The target is a bacterial very short patch repair endonuclease: MSRVRSADTVPEIAFRRALWAIGLRYRVRARLPGTPDLAFPKLRLTIFVDGCFWHACPRHYGEPKSNVGFWRTKIAANRERDRRVNRELRKLGWRVVRIWEHELRENLPGAVARIRQLLTRAAAT

The starting design is an 87-residue minibinder: EEEEEEEEDEEEEDEEMRKQLVMYAKQMKKMAKQLPDSDKKKKKEFDELLKEFETAMKNNDDIETLIKKFGKALRVLLEMIEEAESQ

Predicted structure:
């Protein structure tokens, strides 16, 4: 039925709300390669929030106990797709930031500070 | 049918958001303690705003109110961080 819940996790929602609350104005669902979770068009910055399992987060990914080769192949394909998307966005003049979902759970204020700093630097150029 | 499923999903998301906001308040306090105390006015403002947020949590205020108060405290914390980094 509805699949929006699996795409937008609570930490991702909190991250968006925190950015908005401190005055940063992003767009969601911008028509760009890879469909970034957030975009700042005037500063050409894209943000992806990567789930720890699907993107093989080094800290939180537990290797499955069965079909190890199958899962390693799937995760490698996801990583290669991420690299291609990053290259394509950069060729179009966009900056790409990838943030792990666990980073949002563990240090939301730090993640927001990082984005604010990147946007400040981009505006100075 | 679809409204019932969405209502259950929204209730679960609200409950998870409240848990996350509790953790985020702890994160903000920890970061503030680690900063040099170079601006007493901002530190007092942050403490007051965080207390307002914590009171709203204790009173079970709605999610929009909680997020708004959280954002006010966060904005001041970020200003404190920037000041500390610039010396």
């Amino acid at each position: 039925m509805s699949r929006v819940r699996s795409a937008d996790t609570v930490p991702e929602i909190a991250f968006r709300r925190a950015l908005w609350a401190i005055g940063l104005r992003y767009r969601v669902r911008a028509r760009l390669p890879g469909t970034p979770d957030l975009a700042f068009p005037k500063l050409r910055l894209t943000i992806f929030v990567d789930g720890c399992f699907w993107h093989a987060c080094p800290r939180h990914y537990g290797e499955p106990k069965s079909n190890v080769g199958f899962w390693r192949t799937k995760i490698a394909a996801n990583r290669e797709r991420d690299r291609r998307v990053n290259r394509e966005l950069r060729k179009l003049g966009w900056r790409v930031v990838r943030i792990w979902e666990h980073e949002l759970r563990e240090n939301l204020p730090g993640a927001v500070a990082r984005i604010r700093q990147l946007l400040t630097r981009a505006a100075a150029t | 049918e679809e409204e019932e499923e969405e209502e259950e999903d929204e209730e679960e998301e609200d409950e998870e958001m409240r848990k996350q906001l509790v953790m985020y308040a702890k994160q903000m306090k920890k970061m503030a303690k680690q900063l040099p105390d170079s601006d007493k006015k901002k530190k007092k403002e942050f403490d007051e705003l965080l207390k307002e947020f914590e009171t709203a949590m204790k009173n079970n205020d709605d999610i929009e109110t909680l997020i708004k108060k959280f954002g006010k405290a966060l904005r001041v914390l970020l200003e404190m961080i920037e000041e500390a980094e610039s010396q």

Every structure and verdict here comes from computation, with no laboratory measurement behind it.

The binder rests its first and third helices on a largely helical face of the target. Helix 1 runs from the target's V10, I13 and A14 to its R105–P109 stretch. Helix 3 covers the target's I22, L108, P109, V112 and A113, with polar links to R17, R116 and Q117. Each step edits the binder and is compared with the running best, initially this design.

Q: Step 1 makes L74→Q and L78→I in helix 3. L74 sits against the target's I22, P109 and V112, and L78 against its I22 and A113. What happens?

A: The calculation strongly disfavors the pair, which is dropped. The variant cannot be placed reliably on the target. A polar glutamine probably suits this hydrophobic patch poorly, though the branched isoleucine may share the blame.

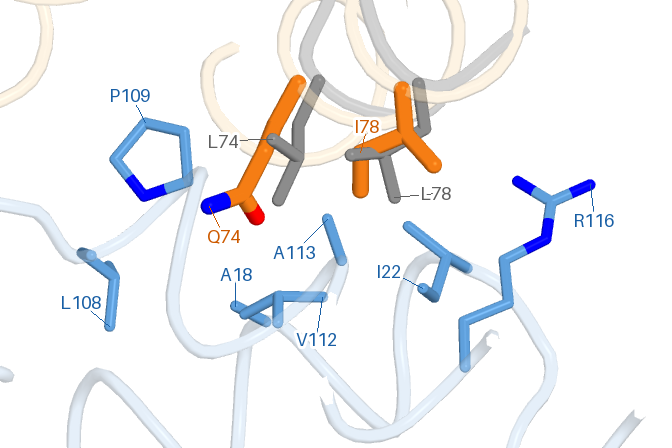
L74→Q and L78→I overlaid on the earlier pose near the target's I22, P109, V112 and A113, with old side chains gray, new ones orange and target residues blue. The close-ups each come from a single predicted structure, whose polar contacts are dashed; the description keeps to bonds found in a majority of the models.

Q: Step 2 is Y24→K, replacing a helix 1 ring that lies against the target's A14, R105 and L108. How does lysine fare?

A: It is heavily disfavored, so Y24 stays. No dependable pose emerges. Lysine likely cannot replace the ring's broad packing surface, and it brings positive charge near the target's R105.

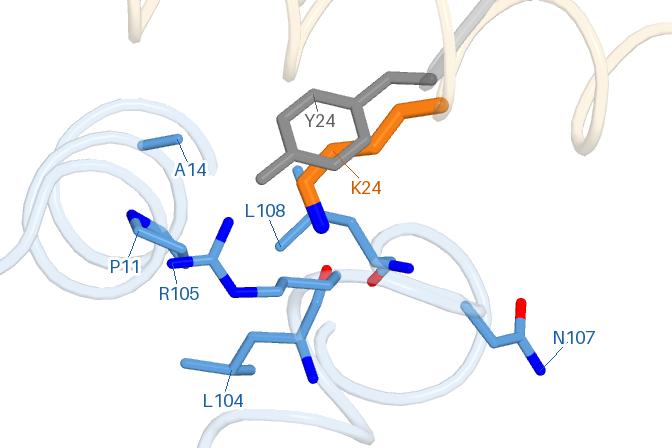
Y24→K overlaid on the earlier pose, by the target's A14, R105 and L108.

Q: Step 3 tries D39→P, at a loop position with no lasting target contact. Does it matter?

A: The calculation is indifferent, and the edit is not kept. Proline also stays off the target, although the binder's M31 picks up a contact with the target's G110.

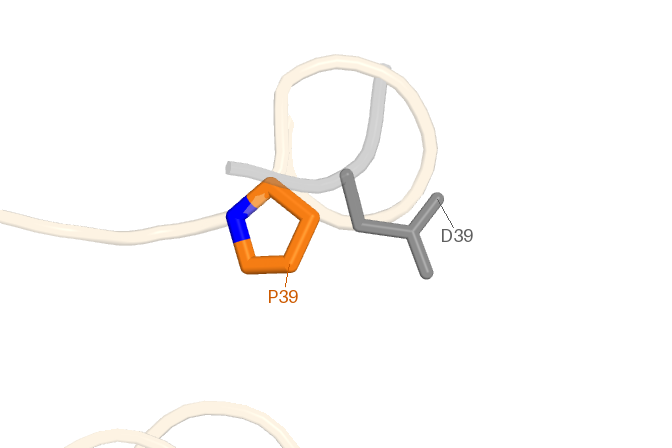
D39→P, with no target residue near enough to draw.

Q: Step 4 combines E6→G, in a loop with no steady hold on the target, and E82→M, where helix 3 forms a salt bridge with the target's R116. What is the result?

A: It is about even, and neither edit is retained. G6 makes no stable contact and M82 only grazes R116, while the binder's E13 gains a salt bridge to the target's R3. The original bridge may be dispensable, or the new one may compensate.

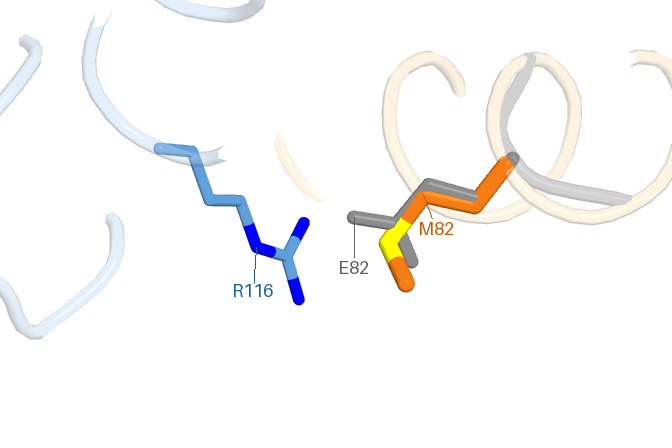
E82→M beside the target's R116.

Q: Step 5 makes E16→L and M28→R in helix 1. E16 touches the target's V10, and M28 its P109. How does the pair do?

A: It is strongly disfavored and discarded. The pose becomes uncertain. Putting charged arginine against a nonpolar proline is a plausible cause, but neither edit is tested alone.

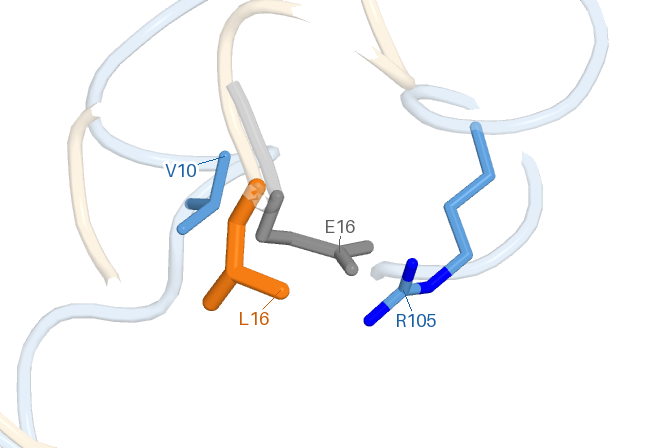
E16→L overlaid on the earlier pose, near the target's V10 and R105.

Q: Step 6 pairs E13→F with I63→L. E13, in helix 1, just brushes the target's V10, while I63, in helix 3, has no regular target contact. What follows?

A: The calculation favors the pair, and both edits enter the running best. F13 packs against the target's V10 and I13, while L63 remains out of contact. Covering those hydrophobic side chains with a ring is the likelier explanation, though L63 could help indirectly.

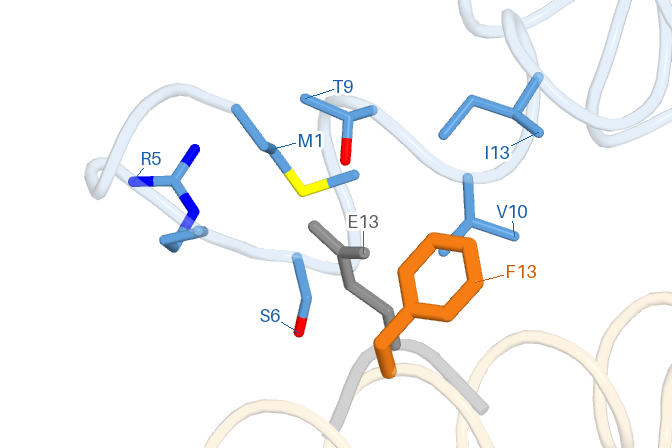
E13→F with the target's T9, V10 and I13.

Q: Step 7, E82→D, shortens the acid that pairs with the target's R116. Does length count?

A: The outcome is essentially unchanged, so E82 remains. Aspartate forms the same salt bridge, suggesting that either length can reach the flexible arginine.

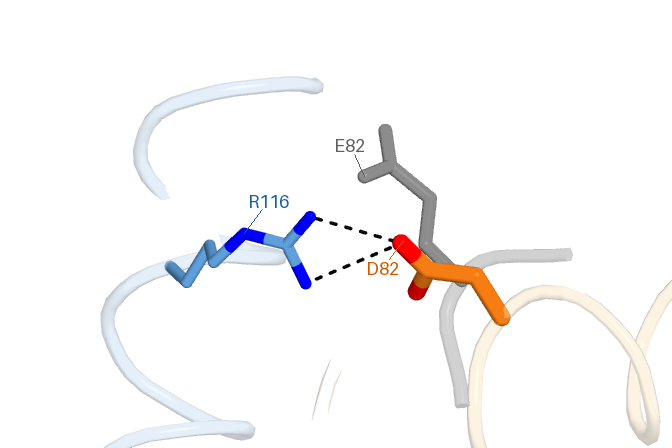
E82→D next to the target's R116.

Q: Step 8 makes M17→F and I67→W. M17, in helix 1, contacts the target's V10, I13 and A14, and I67, in helix 3, its R17. What do rings do here?

A: Together they are neither favored nor disfavored, and both are set aside. F17 keeps V10 and I13 but loses A14, which W67 now touches along with R17. The binder's Q20 also gains a hydrogen bond to the backbone of the target's R105. Gains and losses may cancel.

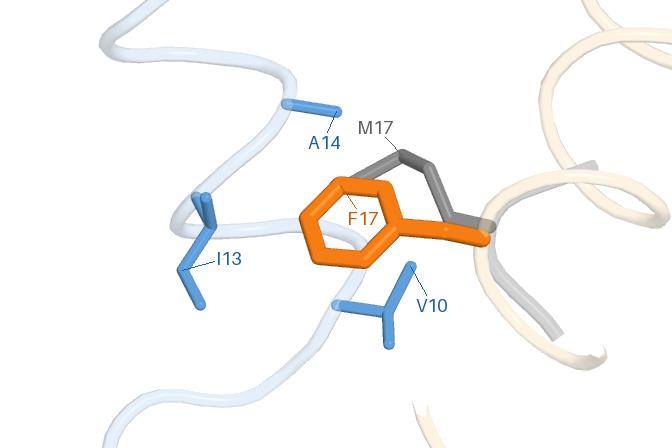
M17→F facing the target's V10, I13 and A14.

Q: Step 9 is R75→L in helix 3. In the running best, this arginine hydrogen-bonds to the backbone of the target's A21. How is the swap judged?

A: Leucine is favored and carried forward. It packs against the target's I22, and a compact nonpolar side chain probably suits that neighbor better than a long charged one. The gain comes even though the binder's Q27, L74 and L78 lose contact with the target's N107, A18 and I22, respectively.

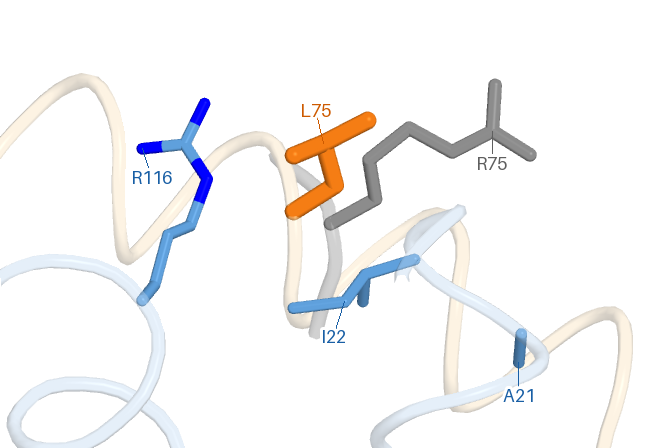
R75→L near the target's A21, I22 and R116.

Q: Step 10 makes F70→I and E85→Y in helix 3. F70 leans on the target's L108, and E85 hydrogen-bonds to its Q117. What is the verdict?

A: The calculation disfavors this by a wide margin, and the running best stands. Neither new residue holds a target contact. Isoleucine may be too short to reach L108, but this step cannot separate that loss from the change at 85.

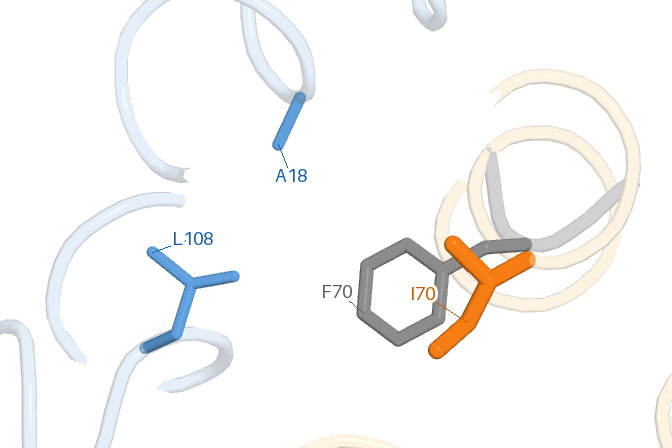
F70→I with the target's A18 and L108.

Q: Step 11 tries E10→V, at a helix 1 position with no persistent target contact. Is there an effect?

A: Hardly any, and the binder keeps E10. The valine finds no steady partner either, so its nonpolar surface presumably adds nothing to the interface.

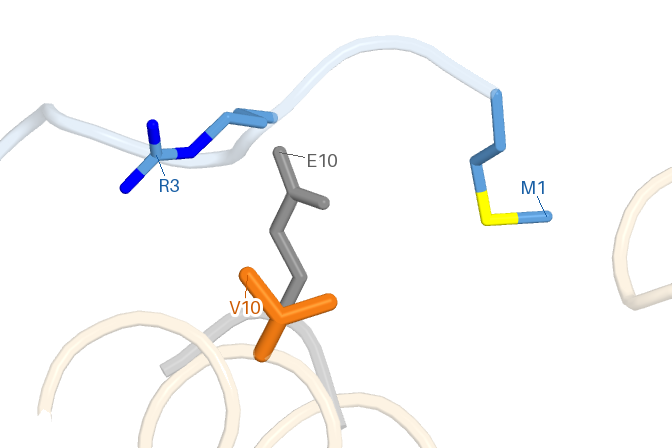
E10→V near the target's M1 and R3.

Q: Step 12, E85→G, removes the side chain that hydrogen-bonds to the target's Q117. What does the calculation say?

A: It rates the two designs about level, and E85 stays. Glycine makes no contact, so the bond seems expendable. That points toward F70→I as the trouble in step 10, although tyrosine at 85 could have done harm of its own.

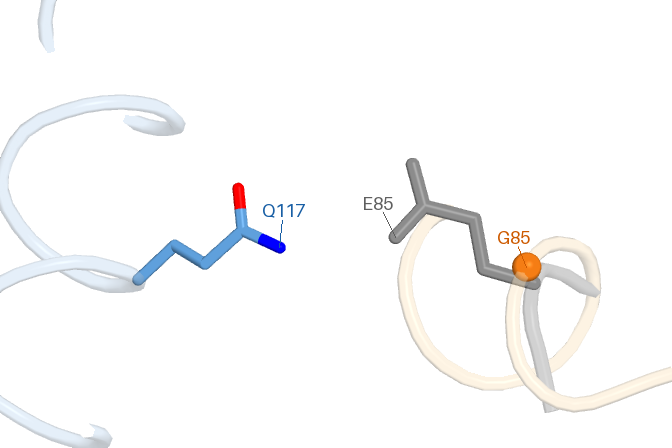
E85→G opposite the target's Q117.

Q: Step 13 is M23→E, at a helix 1 residue that only skims the target's R105. How does an acid do?

A: The result is neutral, and the edit is not adopted. E23 forms no lasting salt bridge or other target contact. The binder's Q20 gains a hydrogen bond to the backbone of the target's R105, and Q27 packs against the target's E106, without evident benefit.

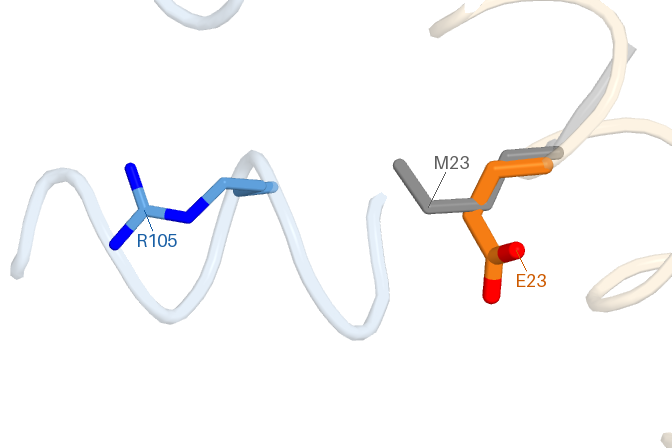
M23→E beside the target's R105.

Q: Step 14 combines F13→G and L74→I. F13 covers the target's V10 and I13, and L74 meets its I22, P109 and V112. What comes of it?

A: The pair is sharply disfavored and rejected. G13 loses both contacts, and I74 keeps P109 and V112 but loses I22. The binder's Q20, Q27 and L78 gain contacts without rescuing the design. Thinner hydrophobic packing at either site could be responsible, and glycine may also loosen helix 1.

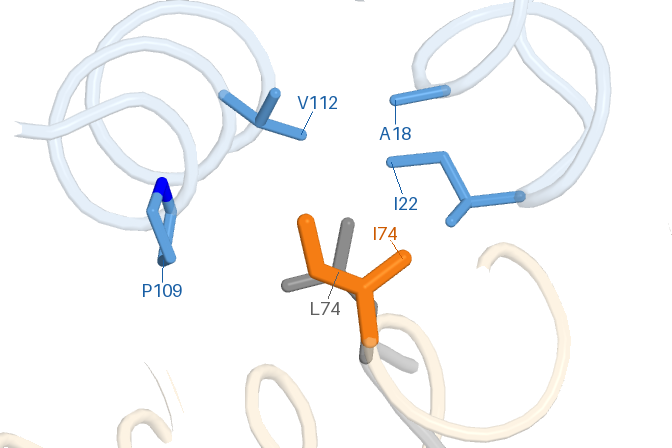
L74→I among the target's A18, I22, P109 and V112.

Q: Step 15 makes D9→E and K40→P. D9, in a loop, forms a salt bridge with the target's R5, while K40, in helix 2, has no steady target contact. How do they fare?

A: The calculation shows no real preference, so neither is kept. Both new residues lack stable target contacts, and the binder's Q27 regains its contact with the target's N107. The bridge to R5 appears to contribute little.

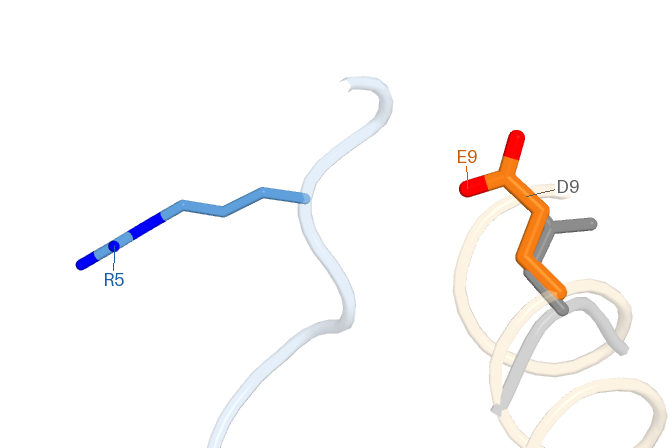
D9→E near the target's R5.

Q: Step 16 pairs Q20→L in helix 1 with I67→F in helix 3. Q20 touches the target's V10, and I67 its R17. What is the outcome?

A: This variant is favored and becomes the running best. L20 packs against both V10 and P11 of the target, and F67 against A14 and R17. Wider nonpolar coverage is the probable reason. Neither edit can take sole credit, particularly as W67 reached the same residues in step 8 with no net gain.

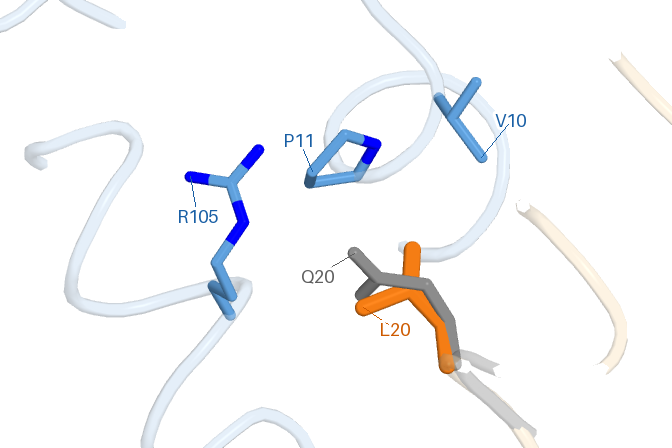
Q20→L with the target's V10, P11 and R105.

Q: Step 17 makes Q34→K, at a helix 1 position without a steady target contact, and F70→M, where the ring meets the target's L108. What happens?

A: It is roughly a tie, and the running best is unchanged. K34 stays off the target, while M70 keeps L108 and adds the target's A18. Long, flexible methionine seems able to stand in for the ring, unlike the shorter isoleucine, which lost contact.

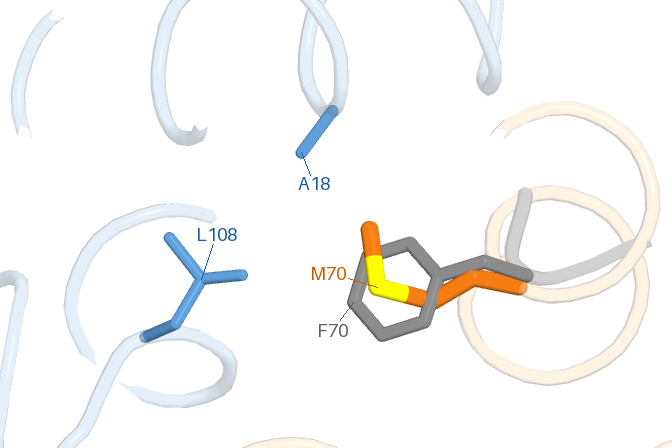
F70→M by the target's A18 and L108.

The best design overall carries E13→F, Q20→L, I63→L, I67→F and R75→L. The calculation strongly favors it over the start and predicts its interface with confidence: EEEEEEEEDEEEFDEEMRKLLVMYAKQMKKMAKQLPDSDKKKKKEFDELLKEFETAMKNNDDLETLFKKFGKALLVLLEMIEEAESQ

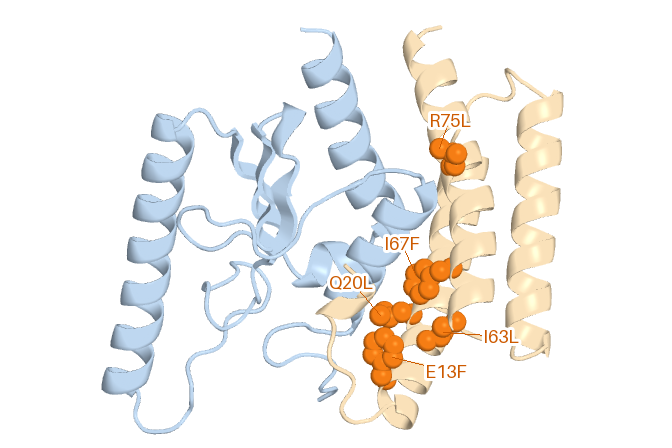
The whole final complex, with the target pale blue, the binder pale orange and the side chains that differ from the start as orange spheres.

For this target, the predictions favor broad hydrophobic coverage from two helices. On helix 1, that means a ring at 13 and nonpolar side chains at 17 and 20, over the target's V10, P11, I13 and A14. The binder's Y24 has the clearest single-edit support: its ring spans the target's A14, R105 and L108, and in the final model it also hydrogen-bonds to the backbone of L104. The binder's Q27 bonds to the nearby target backbone, though it is never varied, and M28 and M31 cover the target's P109.

On helix 3, the predictions favor leucines at 74, 75 and 78 against the target's I22, P109, V112 and A113. Position 70 seems to need phenylalanine or methionine to reach the target's L108, and F67 lies over its A14 and R17. Polar links from binder positions 9, 82 and 85 appear to matter less.

The clearest thing to avoid is lysine at 24. On the weaker evidence of paired edits, the predictions also argue against arginine at 28, glutamine at 74, glycine at 13, and isoleucine at 70 or 74, which bring polarity into nonpolar contacts or leave target surface uncovered.